The target is a DUF1488 family protein from Lichenihabitantaceae. Its binding site is a patch of aromatic side chains on loops and a strand, bordered by charged and polar residues. All structures and outcomes here are computed, and none comes from a binding measurement.

Target sequence: MPLTHIDEPGEVDAFGVRFTMEERGHRVRCHVFRSAITATADRRAASDADLLEMFQACRGVLERHASSLYDAGHRNPWIEAIVIRT

Starting design, a 64-residue minibinder: MDFKKYEKQIDSMNKEEVRDYLEKLLAFVRRNGFKKHEKEIIKILKRAYKKDPKLVERFIEFIQ

Modelled complex:
């Protein structure tokens, strides 16, 4: 089953952005690495606040990748830069 | 992952470079497990701890 969007903000942590999606009402914790966000937005982040803004702007694309990883068996998807570029 | 090469290079890295490297290490650990390369990873974390203790503490939280 694919993951669906939850209208909750992401949270910046040491290695990227943590965000929540859901499967039939069950919350699923997802992560995206900093390098995956910068690869998607095609620029560097100037700050953690900028990184979060970049995440929110690219969220649709990133959530689609998280859903694909979940369908492939990753119970808590972590989006890497390799996934974006491949 | 060339653990031996990066073990020495960490001493010359700034905090941003250490974060970039630990990000790659975290991705590697999530794919392969911590236990497989435990000794090498611990050596790297000990050196990184001298550069950015809080970052290493966050790394450890993610590998549990």
């Amino acid at each position: 089953m694919p993951l669906t969007h939850i209208d909750e903000p992401g949270e910046v942590d040491a290695f990227g952005v943590r965000f929540t999606m859901e499967e039939r009402g069950h919350r699923v914790r997802c992560h995206v690495f900093r390098s995956a966000i910068t690869a998607t937005a095609d620029r560097r982040a100037a700050s953690d606040a900028d990184l979060l803004e970049m995440f929110q702007a690219c969220r649709g694309v990133l959530e689609r990748h998280a859903s694909s990883l979940y369908d492939a068996g990753h119970r808590n998807p972590w989006i890497e830069a390799i996934v974006i570029r491949t | 992952m060339d653990f031996k090469k990066y073990e020495k290079q960490i001493d010359s890295m700034n905090k941003e470079e250490v974060r970039d490297y630990l990000e790659k290490l975290l991705a590697f650990v999530r794919r392969n497990g911590f236990k497989k390369h435990e000794k090498e990873i611990i050596k790297i974390l000990k050196r990184a701890y001298k550069k950015d203790p809080k970052l290493v503490e966050r790394f450890i939280e993610f590998i549990q």

The binder lays its second and fourth helices across target F15, F33 and W78. Each step makes one or two mutations in the parent, the best design so far, and is judged against it.

What happens with R to E at position 19? In helix 2, binder R19 rests against target R34, although both are positively charged.

Result: The variant is predicted to bind worse, and R19 stays. No reliable bound arrangement emerges, so contacts cannot explain the loss. Perhaps the arginine's packing is worth more than the repulsion costs.

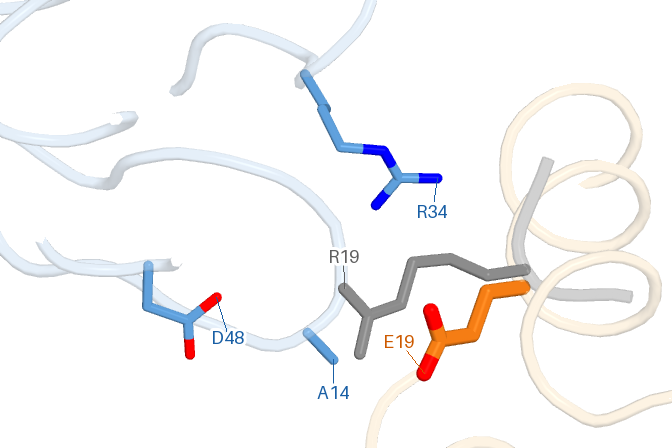
R to E at position 19, with the old side chain gray, the new one orange, and target A14, R34 and D48 blue. Each close-up shows one of several predicted models, with close polar atoms joined by dashes; the discussion ignores those that don't recur across predictions.

What does F to Y at position 62 do? Binder F62, in helix 4, sits against target D13, F15 and W78.

Result: Predicted binding is improved, and Y62 joins the parent. Tyrosine keeps those contacts, touches target H31 and hydrogen bonds to D13. Its hydroxyl probably helps by reaching a polar partner while the ring stays in place. Nearby, binder R58 now touches target F15 and approaches the similarly charged target R18.

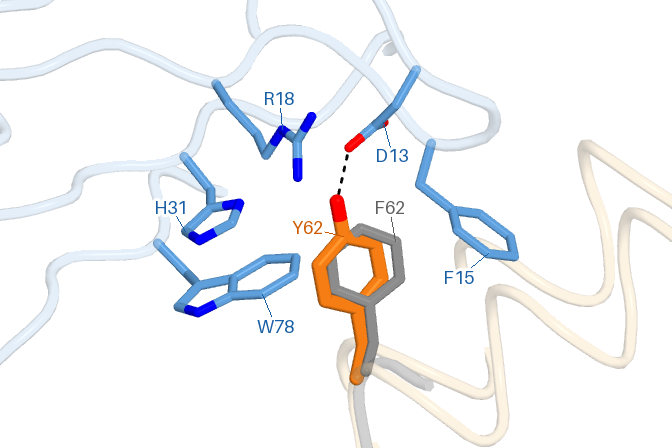
F to Y at position 62, with target D13, F15, R18, H31 and W78.

How does R to V at position 30 fare? Binder R30, in helix 2, leans on target W78.

Result: Predicted binding is essentially unchanged, and the parent keeps R30. Valine also touches W78, suggesting that this contact needs neither a long side chain nor a charge.

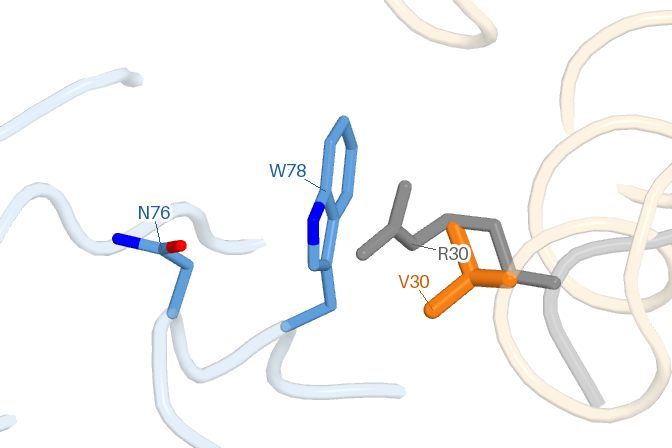
R to V at position 30, with target N76 and W78.

What if R to V at position 30 comes with R to N at position 58? Binder R30 touches target W78, while R58, in helix 4, lies against target A14 and F15, close to R18.

Result: The pair makes a better predicted binder, and both mutations are carried forward. V30 still meets W78. N58 contacts target D13, A14 and F15 and hydrogen bonds to the A14 backbone. Since V30 alone made little difference, position 58 is the likely source of the gain, possibly because a neutral side chain ends the repulsion with R18.

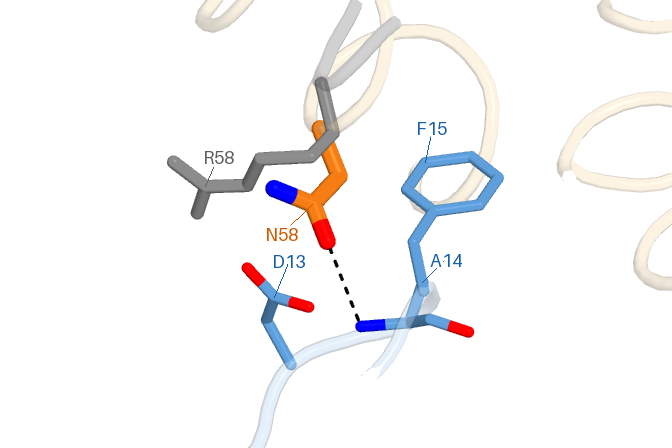
R to N at position 58, with target D13, A14 and F15.

What follows from E to D at position 23? Binder E23, in helix 2, lies on target F33 and hydrogen bonds to both the side chain and backbone of S35.

Result: Predicted binding is greatly reduced, so E23 remains. The variant has no dependable placement on the target. Aspartate keeps the charge but is one carbon shorter, which may leave S35 out of reach.

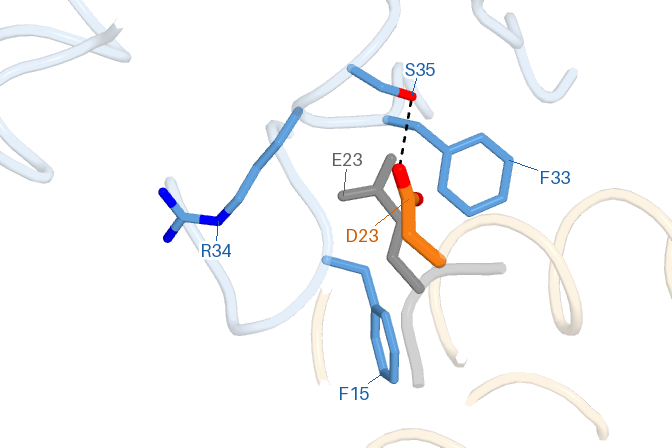
E to D at position 23, with target F15, F33, R34 and S35.

What about R to K at position 47? Binder R47, in helix 3, makes no lasting contact with the target.

Result: The variant is predicted to bind about as well as the parent, which stays. Lysine makes no lasting contact either, and a charge-preserving swap away from the interface probably has little to disturb.

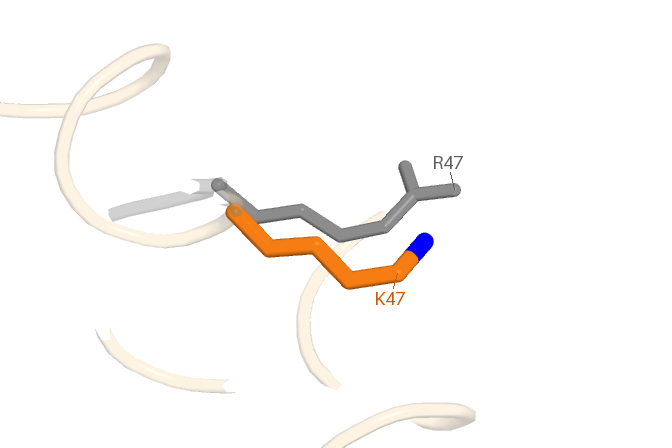
R to K at position 47, with no target residue near enough to draw.

How does the design respond to F to K at position 59? Binder F59, in helix 4, presses against target F15.

Result: This is a much poorer predicted binder, with no convincing bound structure, and F59 is retained. Binder L22, L26 and L55 also gather around target F15, so lysine likely puts a charge into a hydrophobic cluster while removing a ring from it.

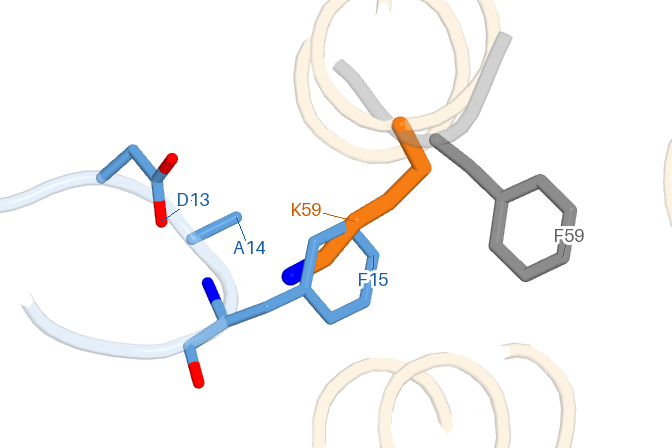
K in place of F at position 59, overlaid on the parent's pose, with target D13, A14 and F15.

What comes of D to E at position 20? Binder D20, in helix 2, has no consistent partner on the target.

Result: The variant is predicted to bind better and becomes the parent. E20 only grazes target R44. Elsewhere, binder R19 gains a hydrogen bond to the target A14 backbone, and binder N58 gains one to target D13 while losing its packing against A14. The salt bridge between binder E16 and target R44 disappears. These mixed shifts offer no clear explanation, though glutamate favors helices more than aspartate does and may steady helix 2.

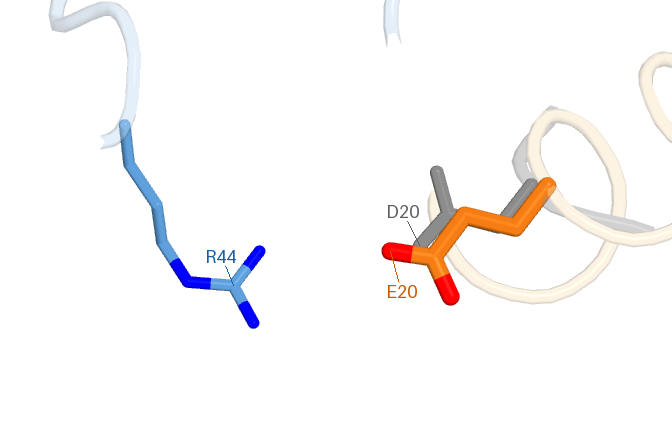
D to E at position 20, with target R44.

What happens with Y to F at position 62? Binder Y62 hydrogen bonds to target D13 and nestles against D13, F15, H31 and W78.

Result: Predicted binding is reduced, and Y62 stays. Phenylalanine touches the same residues but cannot make the hydrogen bond. Binder N58 also loses its hold on D13, and binder R19 its packing with target R34. This reversal supports the idea that the hydroxyl helps organize the polar edge of the site.

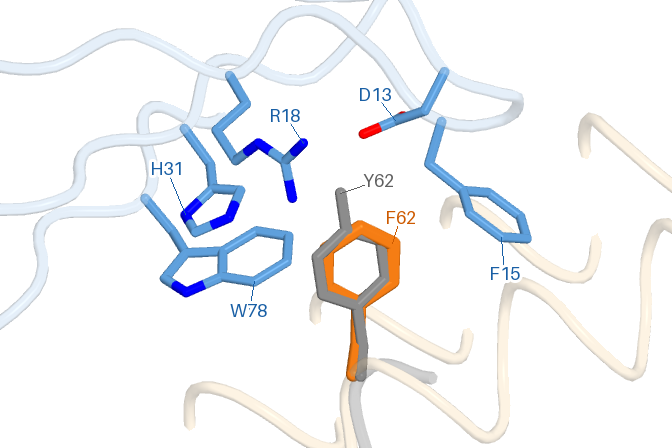
Y to F at position 62, with target D13, F15, R18, H31 and W78.

How do N to A at position 58 and F to L at position 59 fare together? Binder N58 touches target D13 and F15 and hydrogen bonds to D13 and the A14 backbone. Binder F59 also touches F15.

Result: The pair is predicted to bind worse and is dropped. A58 makes only glancing contact with F15, while L59 still sits against it. Smaller side chains may cover that ring less well, but their separate effects are unknown.

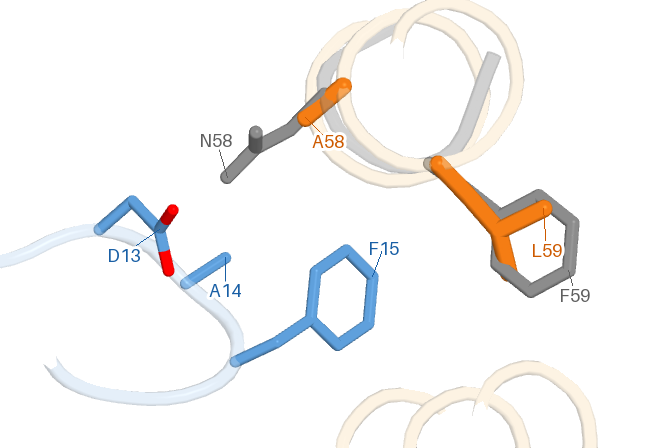
N to A at position 58 and F to L at position 59, with target D13, A14 and F15.

What does N to I at position 58 do? The binder's asparagine contacts target F15 and supplies hydrogen bonds to D13 and A14.

Result: Predicted binding holds about level, and the parent keeps N58. Isoleucine lies against F15 without those hydrogen bonds, and binder E23 now touches F15 too. Hydrophobic contact may compensate for the polar bonds. This also fits the idea that the earlier gain here owed something to removing arginine.

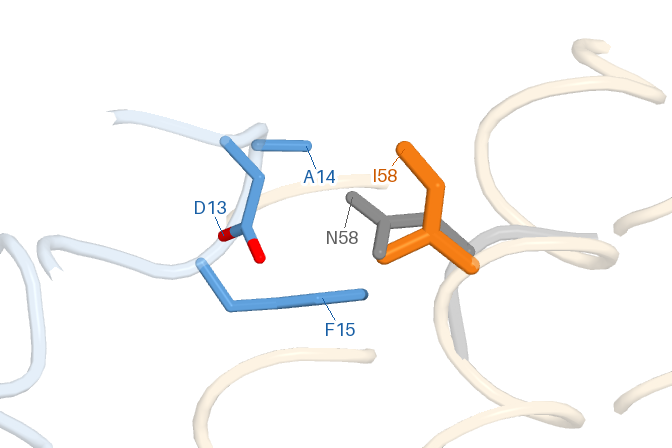
N to I at position 58, with target D13, A14 and F15.

What about E to P at position 20? Binder E20 just brushes target R44.

Result: The variant is predicted to bind far worse, so E20 remains. Proline has no lasting target contact. The hydrogen bonds from binder R19 to target A14 and from binder N58 to target D13 vanish, although N58 regains packing against A14. Proline lacks the backbone hydrogen that a helix uses for bonding, so it probably distorts helix 2.

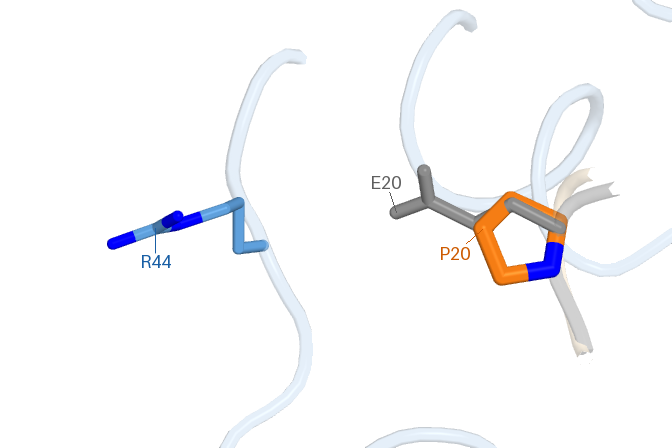
E to P at position 20, with target R44.

What follows from E to Y at position 23 plus V to Y at position 30? In this parent, binder E23 touches target F33 and R34 and hydrogen bonds to S35, while binder V30 meets target W78.

Result: Predicted binding is sharply reduced, and neither mutation is kept. No trustworthy complex emerges. Losing the glutamate's bonds to S35 is a plausible cause, but either bulky ring could also crowd the interface.

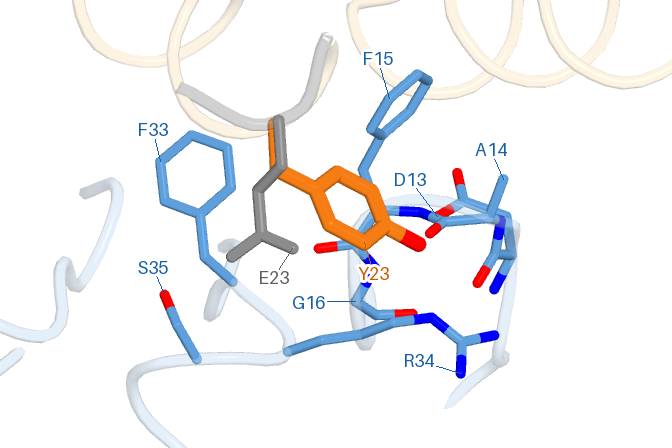
E to Y at position 23, overlaid on the parent's pose, with target residues including F15, F33, R34 and S35.

What if L to V at position 26 accompanies Y to K at position 62? Binder L26, in helix 2, touches target F15, F33 and W78. Binder Y62 contacts target F15, H31 and W78 and hydrogen bonds to D13.

Result: This is a far poorer predicted binder, with no reliable placement, and the parent stands. Valine shortens a central side chain and lysine replaces a ring with a charge. Either could undermine packing on the aromatic patch.

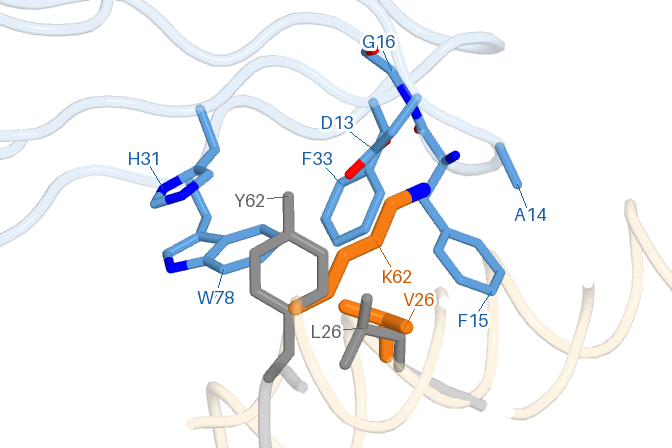
L to V at position 26 and Y to K at position 62, overlaid on the parent's pose, with target residues including D13, F15, H31, F33 and W78.

How does the design take E to N at position 23 with A to E at position 27? Binder E23 engages target F33, R34 and S35. One helical turn along, A27 sits against target F33 and E80.

Result: The pair is predicted to bind much worse and is set aside. Its bound arrangement is uncertain. Asparagine may be too short for S35, and the new glutamate may crowd F33 or repel E80, but this step cannot separate the causes.

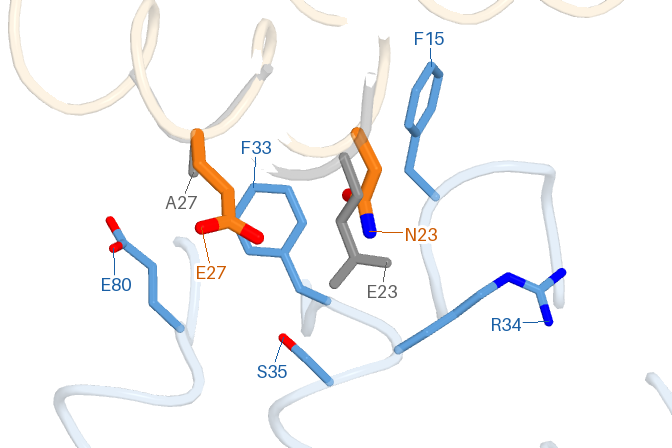
E to N at position 23 and A to E at position 27, with target F15, F33, R34, S35 and E80.

What comes of N to R at position 58 with F to S at position 59? Both binder residues touch target F15, and N58 hydrogen bonds to target D13 and A14.

Result: Predicted binding is greatly reduced, with no well-defined complex, and the parent is retained. Arginine may restore the repulsion with target R18, while small, polar serine probably leaves a gap beside F15.

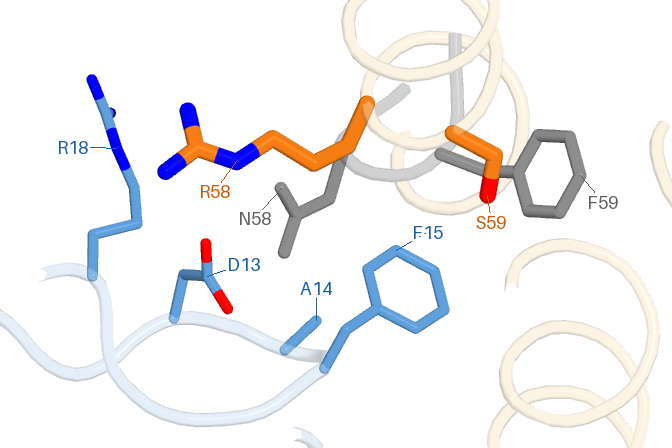
N to R at position 58 and F to S at position 59, with target D13, A14, F15 and R18.

What do N to E at position 58 and Y to F at position 62 do together? Binder N58 and Y62 both touch target F15 and hydrogen bond to target D13.

Result: The variant is a poorer predicted binder and is not adopted. E58 keeps the bond to the target A14 backbone but brings a negative charge near D13. F62 touches target D13, F15, R18, H31 and W78, and binder E23 gains a hydrogen bond to the target R34 backbone. F62 was already unfavorable alone, so any added cost from E58 is unclear.

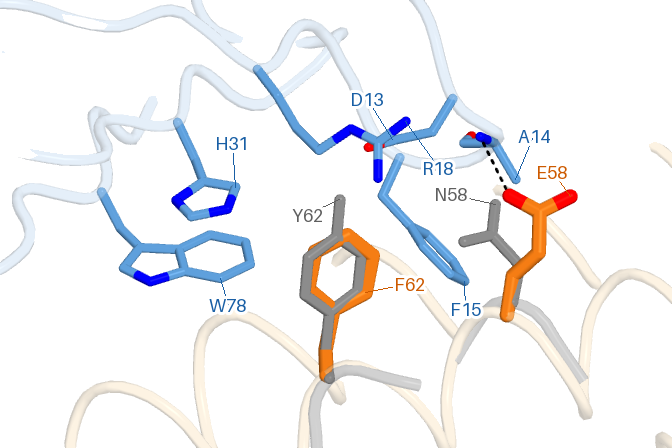
N to E at position 58 and Y to F at position 62, with target D13, A14, F15, R18, H31 and W78.

The best design overall carries D to E at position 20, R to V at position 30, R to N at position 58 and F to Y at position 62. It is predicted to bind far better than the start, with a confidently modelled interface.

Final sequence: MDFKKYEKQIDSMNKEEVREYLEKLLAFVVRNGFKKHEKEIIKILKRAYKKDPKLVENFIEYIQ

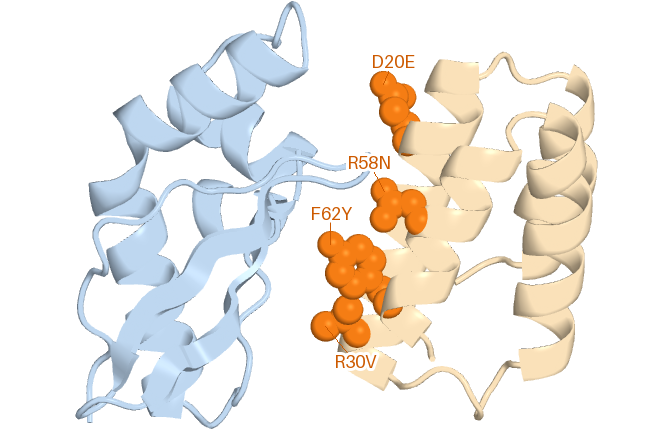
The final complex, with the target pale blue, the binder pale orange and the side chains that differ from the start as orange spheres.

Against this target, the predictions favor a hydrophobic core with well-placed polar groups at its edge. Binder L22, L26, L55, F59 and Y62 surround target F15, with L26 also reaching F33 and W78. Phenylalanine is the favored choice at position 59, tyrosine at 62 for its bond to target D13, and glutamate at 23 for its reach to target S35. Binder A27 fits against target F33 and binder R31 pairs with target E80, though neither is tested alone.

There is more freedom at binder position 58, where neutral asparagine or isoleucine serves, and at 30, where valine or arginine does. Arginine is preferred to glutamate at 19, and helix-friendly glutamate is preferred at 20. The predictions argue against shortening E23, putting a charge at 59, removing the hydroxyl at 62 or placing proline at 20.